# Nanobody design against ribosome maturation factor RimM

The target is ribosome maturation factor RimM from the Terrabacteria group.

Target sequence: MTLIKIGKIVNTHGIKGELRLLSKFPYKDKVFINNMKIYINKKDEEIINTYRKHKNFDMITLKGYNNINEVLKYKGKYVYVEDSDITLEDNKYLDEELIGLNVIYENNNKGLITDIERYDKTVLFNIKNNDKNYLIPYNDNLIDKIDINNKKIYIKDIKGLFNN

Starting nanobody, numbered sequentially along the chain: QVQLQESGGGLVQPGGSLRLSCAASGSITIFNSMGWYRQAPGKQRELVAAITSSRAIYYADSVKGRFTISRDNAKNTVYLQMNSLKPEDTAVYYCTASDDEEDADYWGQGTQVTVSS

Backbone model:
């Protein structure tokens, strides 16, 4: 069982137990759904009842909770989902599936993806090769293909992308 | 309590230069990444540049070759040298820093950069 972090409960909202989440998870429509089983702080199993977007926040309620006093204990806690409960379209991947892939550029291995940094819609791969580090943008225009089975991601031959 | 404070904004003519600085206070932590966003009126904010603690660097295409990001880890400070400024660079520039261990992102209050004749 692999738990995937999907957000952090940063506050409660109203008196009826709505939780305010801050989330960078890229596939919110696949996890913030009615009946999704979640783990708060990796241990407390709960089930999502409702979801709505509110400004920069993701707002959920939990089945069986109708009162702010019942959910205050969750303020400040991280929210997780089992990887097996996340269903993605073909050619979509979790960050956890991309970390560890070998980046192939101009037929050369540039290193491993060690981290993924998300700045709103900008996604950067942190790539490490020996003592070198790169931050490379990810978008459809830069990627030839992703081969999960062979642990490779192929980058288009774009001049100057890796700057040495 | 971590706080980010930008400085160095102002009014400059096209072709001019400005240097933005952003100092972090309230925590003695080396951030995984520091960077700069900008937001012009009526537009979505955009990431301009980012730099990791090991100095891997990203620039948005619109500023590549004109802007230079650097950081001083001992001072918890990130800099943005902006050269060959254009009216399109007019925006509020926000400093940001991320700490993966705390799963926390921090933002400054912003500094105005105006490029105008």
């Amino acid at each position: 069982m692999t738990l995937i972090k999907i957000g952090k409960i940063v506050n409660t909202h109203g008196i009826k137990g709505e939780l305010r989440l801050l989330s960078k998870f890229p596939y919110k429509d696949k996890v913030f759904i009615n009946n999704m089983k979640i783990y708060i702080n990796k241990k407390d199993e709960e089930i999502i009842n409702t979801y709505r977007k509110h400004k920069n926040f993701d707002m959920i309620t939990l089945k069986g909770y109708n009162n702010i006093n019942e959910v205050l204990k969750y303020k400040g806690k991280y929210v997780y989902v089992e990887d097996s409960d996340i269903t993605l379209e073909d050619n979509k991947y979790l960050d956890e599936e991309l970390i560890g892939l070998n980046v192939i550029y101009e037929n050369n291995n540039k290193g491993l993806i060690t981290d993924i940094e998300r700045y709103d819609k900008t996604v950067l791969f942190n790539i490490k090769n020996n003592d070198k580090n790169y931050l490379i943008p990810y978008n459809d225009n830069l990627i030839d293909k992703i081969d999960i089975n062979n642990k490779k991601i192929y980058i288009k031959d774009i001049k100057g992308l890796f700057n040495n | 309590q971590v706080q980010l404070q930008e400085s160095g904004g102002g009014l400059v003519q096209p072709g001019g230069s400005l240097r933005l600085s952003c100092a972090a206070s309230g925590s003695i932590t080396i951030f995984n990444s520091m960077g700069w966003y900008r937001q012009a009126p009526g537009k979505q904010r955009e990431l301009v540049a980012a730099i990791t603690s090991s100095r891997a660097i990203y620039y948005a295409d619109s500023v590549k070759g004109r802007f230079t990001i650097s950081r001083d880890n001992a001072k918890n400070t990130v800099y943005l040298q902006m050269n060959s400024l254009k009216p399109e660079d007019t925006a509020v520039y926000y400093c940001t820093a991320s700490d993966d261990e705390e799963d926390a992102d921090y933002w400054g209050q912003g500094t105005q950069v105006t490029v105008s004749s």

All structures and outcomes described here are computed predictions, and none is an experimental measurement.

1. The replacement T52F, in CDR2 of the binder, ranks far worse than the starting design, which serves as the first reference. Binder Thr52 rests against Leu135 in a strand of the target, whereas the phenylalanine variant cannot be placed on the target with confidence. An aromatic ring can be a good partner for leucine, but here it probably needs more room than the site offers.

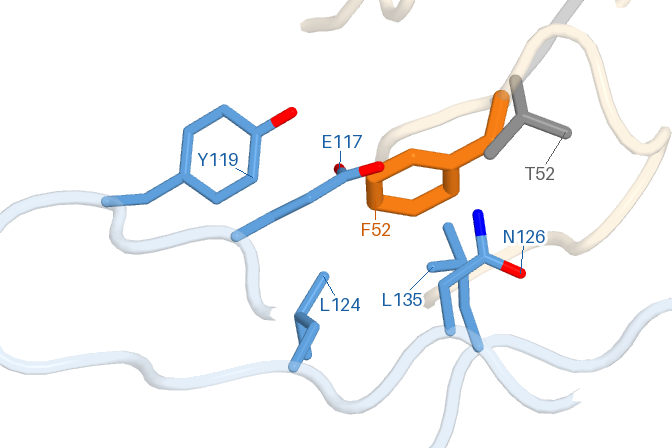
T52F laid onto the reference pose, with the old side chain in gray, the new one in orange, and target Glu117, Tyr119, Leu124, Asn126 and Leu135 in blue. Each close-up shows one of several predicted models, with close polar atoms joined by dashes; the text goes by what most predictions agree on, which may be fewer bonds.

2. With T52I at the same position, predicted binding is far weaker. The reference has Thr52 against target Leu135, but no reliable complex emerges with isoleucine. Isoleucine keeps the branched shape of threonine while adding bulk and removing the hydroxyl, so the position may need small size, polarity or both. Thr52 stays.

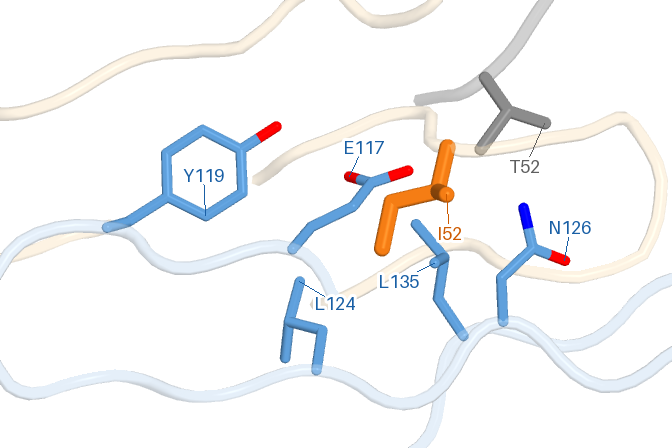
T52I laid onto the reference pose, near target Glu117, Tyr119, Leu124, Asn126 and Leu135.

3. S54G, also in CDR2, is expected to enhance affinity. Binder Ser54 forms a hydrogen bond with target Asn133, and Gly54 bonds to the same residue through its backbone, so the link does not require a side chain. Glycine allows backbone angles that other residues disfavor, which may help the loop settle against the target strand. This variant becomes the reference.

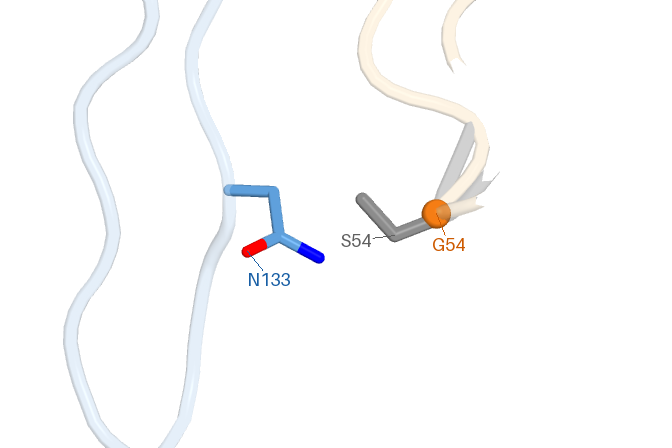
S54G beside target Asn133.

4. The variant with A50F, at the start of CDR2, ranks far worse. Binder Ala50 only grazes target Tyr119, Leu124 and Leu135, whose side chains offer a largely hydrophobic surface. With phenylalanine, the position of the binder becomes uncertain. The chemistry suits this patch, so the likelier problem is that a large, rigid ring overfills the gap.

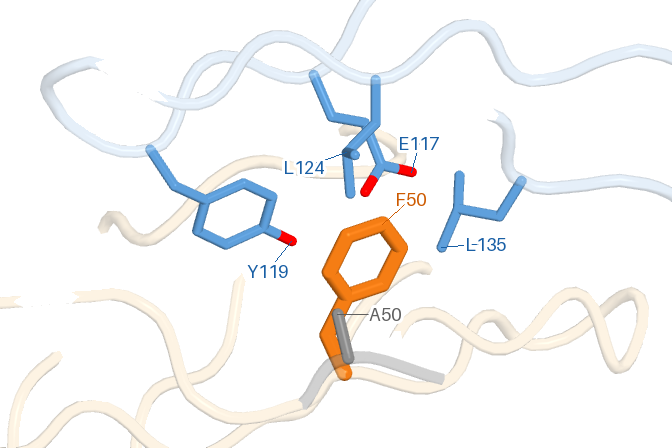
A50F laid onto the reference pose, with target Glu117, Tyr119, Leu124 and Leu135.

5. T96G, at the base of CDR3, makes predicted binding much weaker. Binder Thr96 has only a glancing contact with target Tyr119, yet the glycine variant has no dependable binding geometry. So slight a contact does not explain the size of the loss. Threonine favors extended backbone and may support the start of the loop, which glycine would loosen.

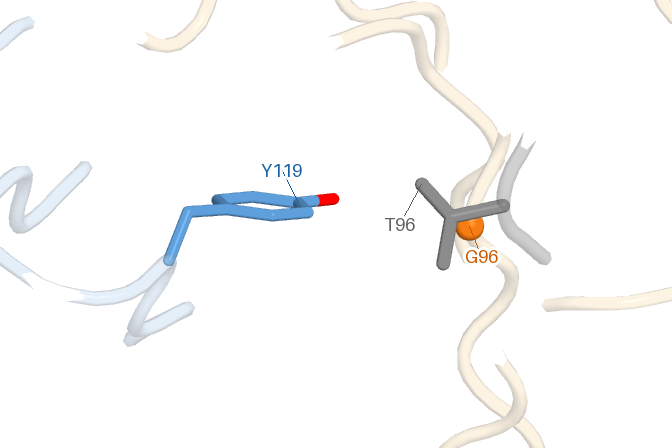
T96G beside target Tyr119.

6. In CDR1, S33E is expected to reduce affinity sharply. Binder Ser33 forms a hydrogen bond with target Glu117, and the glutamate variant yields no trustworthy complex. The replacement exchanges a small hydrogen bond donor for a longer, negatively charged side chain next to a target carboxylate. Charge repulsion and crowding are both plausible causes.

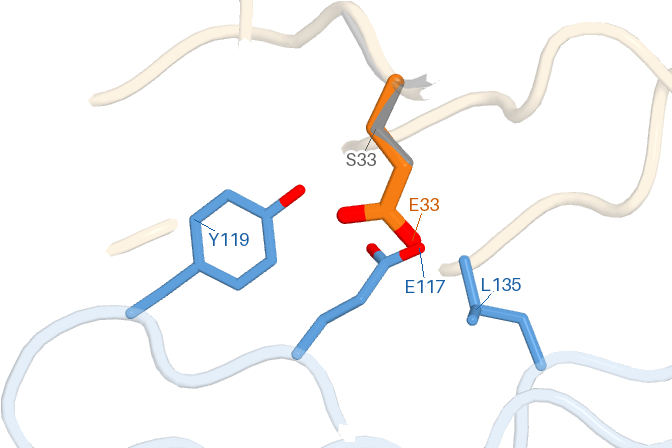
S33E laid onto the reference pose, with target Glu117, Tyr119 and Leu135.

7. The CDR2 replacement A56L ranks far worse than the reference. Binder Ala56 lies against target Asn133, Tyr134 and Leu135, a continuous stretch of strand, while the leucine variant cannot be docked with confidence. A methyl group already reaches the target here, which suggests that a longer side chain would push the loop away.

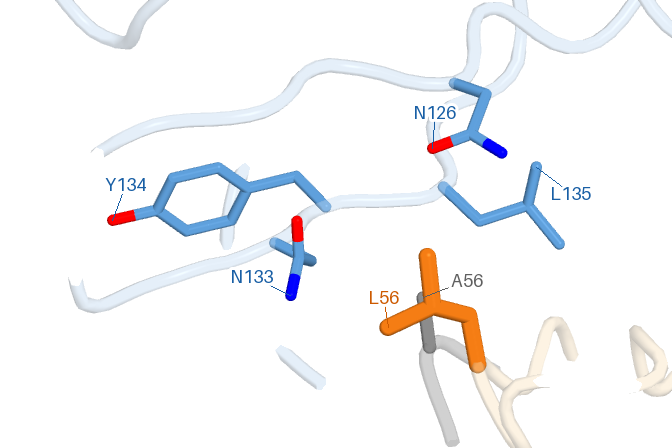
A56L with target Asn126, Asn133, Tyr134 and Leu135.

8. This variant combines N32Y in CDR1 with T96R in CDR3, and its predicted binding is far weaker. In the reference, binder Asn32 just brushes target Asp115, as binder Thr96 does target Tyr119. The modelled complex of the variant is too uncertain to assign new contacts. Both replacements add bulk, and arginine also adds a charge, but their effects cannot be separated. Neither is kept.

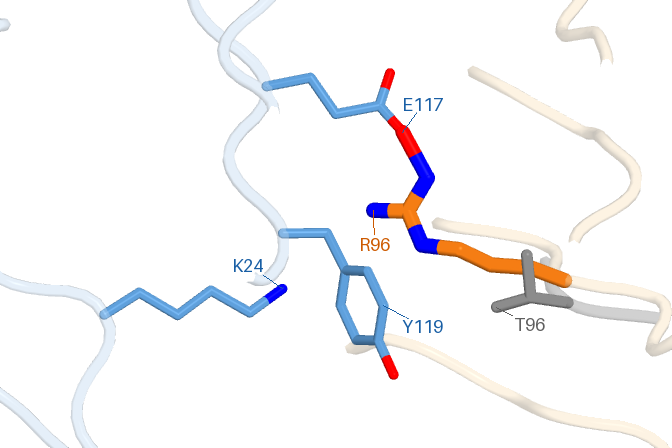
T96R with target Lys24, Glu117 and Tyr119.

9. Together, I57L in CDR2 and D103N in CDR3 rank far worse. Binder Ile57 lightly touches target Leu135 and Asn164. Binder Asp103 forms a salt bridge with target Lys5, and it both lies against and hydrogen bonds to target Tyr78. The variant has no convincing placement on the target. Neutral asparagine cannot keep the salt bridge, which is one plausible cause, though the altered branching at position 57 may also matter.

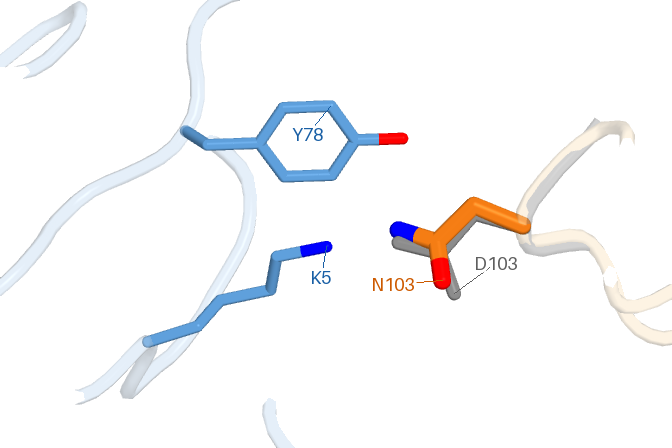
D103N laid onto the reference pose, with target Lys5 and Tyr78.

10. With D105S in CDR3, predicted binding is weaker. The salt bridge from binder Asp105 to target Lys24 becomes a hydrogen bond from serine. Elsewhere, binder Ser33 gains a hydrogen bond to target Tyr119, binder Tyr58 loses its packing against target Thr122, and binder Asp103 loses its hydrogen bond to target Tyr78. A neutral hydroxyl appears to be an incomplete substitute for a carboxylate opposite this lysine, and Asp105 stays.

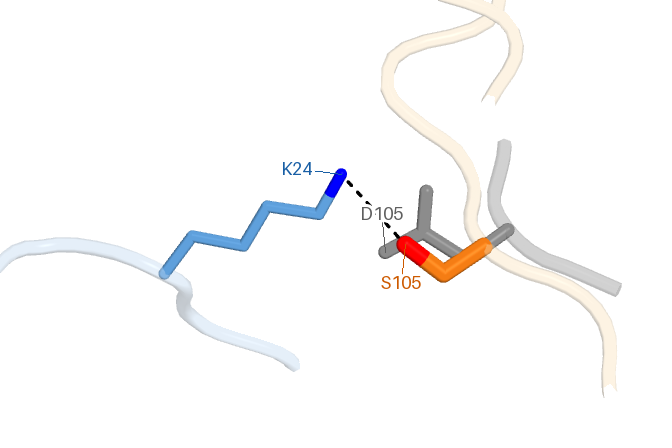
D105S beside target Lys24.

11. T96S in CDR3 is expected to reduce affinity greatly. Binder Thr96 skims target Tyr119, whereas serine makes no consistent contact with the target. Hydrogen bonds appear from binder Ser33 to target Tyr119 and from the backbone of binder Glu102 to target Tyr78. Meanwhile, binder Tyr58 no longer packs against target Thr122, and binder Asp103 loses its hydrogen bond to Tyr78. Serine and glycine both lack the branched side chain of threonine, so their results suggest that this branch helps hold the binder in shape.

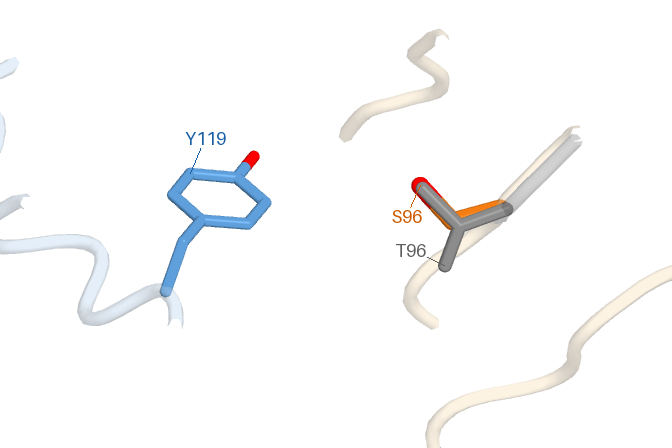
T96S beside target Tyr119.

12. The CDR2 replacement A50V ranks better. Where binder Ala50 only just reaches target Tyr119, Leu124 and Leu135, valine packs against each of them. Taken with the phenylalanine variant, this points to a hydrophobic gap of limited size, which alanine underfills and a ring overfills. The design with S54G and A50V becomes the reference.

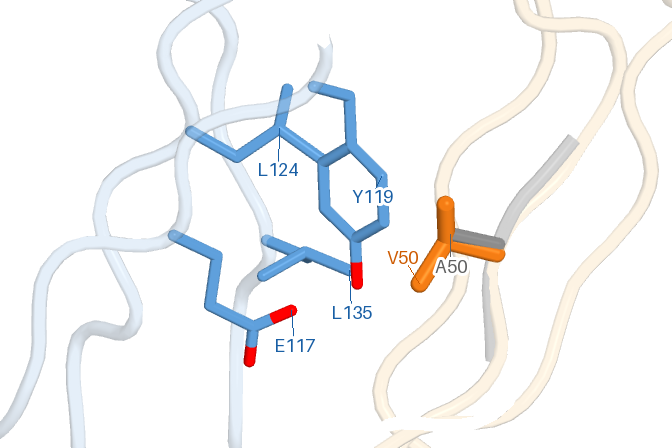
A50V with target Glu117, Tyr119, Leu124 and Leu135.

13. For D103Y in CDR3, predicted binding is far weaker. In the current reference, binder Asp103 rests against target Tyr78. The new tyrosine finds no lasting partner, and the binder shifts on the target. Although aromatic rings can stack, this site near target Tyr78 and Lys5 seems to prefer a short acidic side chain, a reading that also fits the variant containing D103N.

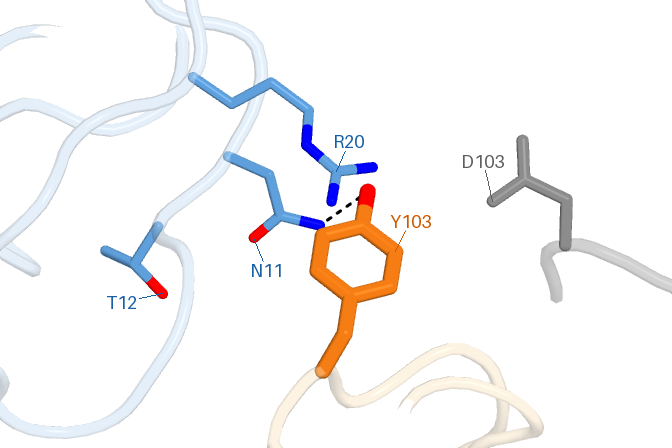
D103Y with the reference binder laid onto the variant's pose, showing target Asn11, Thr12 and Arg20.

14. Combining A56G in CDR2 with S98R in CDR3 is expected to enhance affinity. Binder Ala56 packs against target Asn133 and Tyr134, while glycine only brushes these residues and Leu135. Binder Ser98 has no persistent target contact, but arginine reaches target Glu117 and lies against it. Their charges are complementary, although the modelled contact is packing and not a salt bridge. In CDR2, Thr52 gains packing and a hydrogen bond with target Asn133, as Gly54 loses its backbone bond to that residue. The benefit could come from a resettled CDR2, the arginine contact or both, and no variant separates them. Both replacements enter the reference.

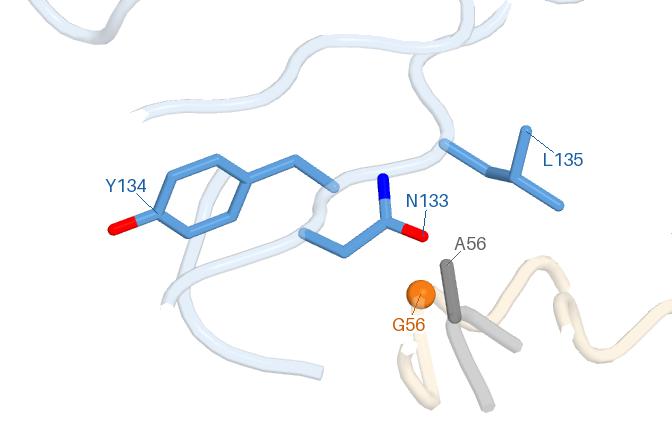
A56G with target Asn133, Tyr134 and Leu135.

15. G56F in CDR2 ranks far worse. Binder Gly56 lightly touches target Asn133, Tyr134 and Leu135, whereas phenylalanine presses against Asn133. Binder Thr52 loses its packing and hydrogen bond with Asn133, and binder Asp103 loses its hydrogen bond to target Tyr78, while a new one forms between binder Gln44 and target Lys121. As with leucine, bulk at position 56 probably keeps CDR2 from lying close to the target strand. Gly56 stays.

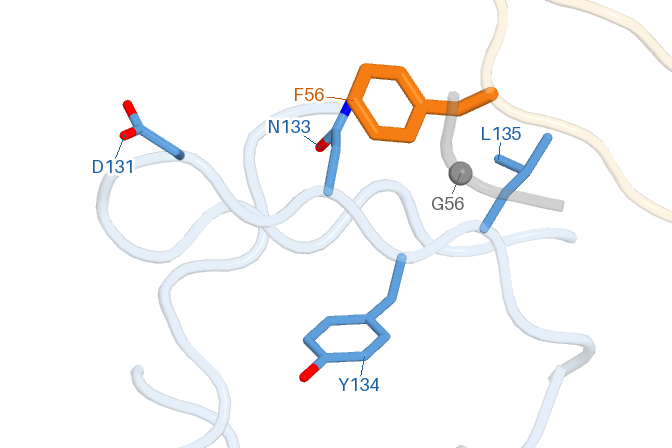
G56F with target Asp131, Asn133, Tyr134 and Leu135.

The best design overall is variant 14, which carries A50V, S54G, A56G and S98R. It ranks far better than the starting nanobody, and its interface is predicted with confidence.

Final sequence: QVQLQESGGGLVQPGGSLRLSCAASGSITIFNSMGWYRQAPGKQRELVAVITSGRGIYYADSVKGRFTISRDNAKNTVYLQMNSLKPEDTAVYYCTARDDEEDADYWGQGTQVTVSS

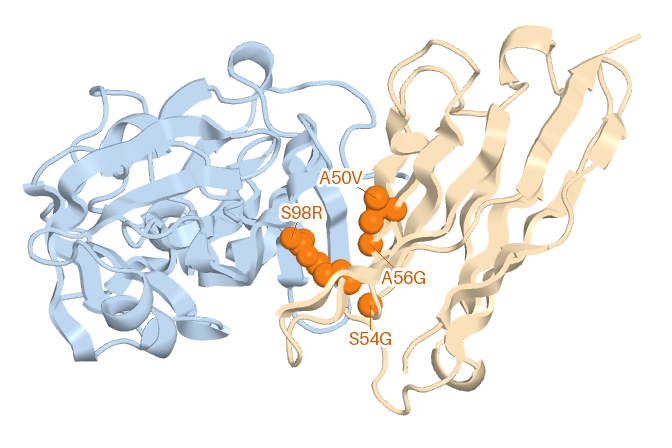
The whole final complex, with the target in pale blue, the binder in pale orange, and the side chains that differ from the start as orange spheres.

Against this target, the predictions favor a binder that covers the strand surface around Tyr119, Leu124 and Leu135 with closely fitted hydrophobic side chains. Binder position 50 does best with valine among the residues tried, and binder Tyr58 extends the packing across target Thr122, Leu124, Leu135 and Pro137. The framework also takes part, with binder Tyr37 and Leu47 against target Tyr119. Along target Asn133 to Leu135, the favored CDR2 is compact, with threonine at 52 and small residues at 54 and 56, both glycine in the best design.

Around this patch, the predictions favor matched polar partners. Binder Ser33 provides a small hydrogen bond donor for target Glu117, which binder Arg98 also contacts. Acidic side chains at binder positions 103 and 105 pair with target Lys5 and Lys24, and binder Arg45 pairs with target Asp120. Threonine is preferred at binder position 96 even though it makes little contact. The changes to avoid, according to the predictions, are bulky side chains at 52 or 56, a ring as large as phenylalanine at 50, an acid at 33, a smaller residue at 96, and loss of the negative charge at 103 or 105.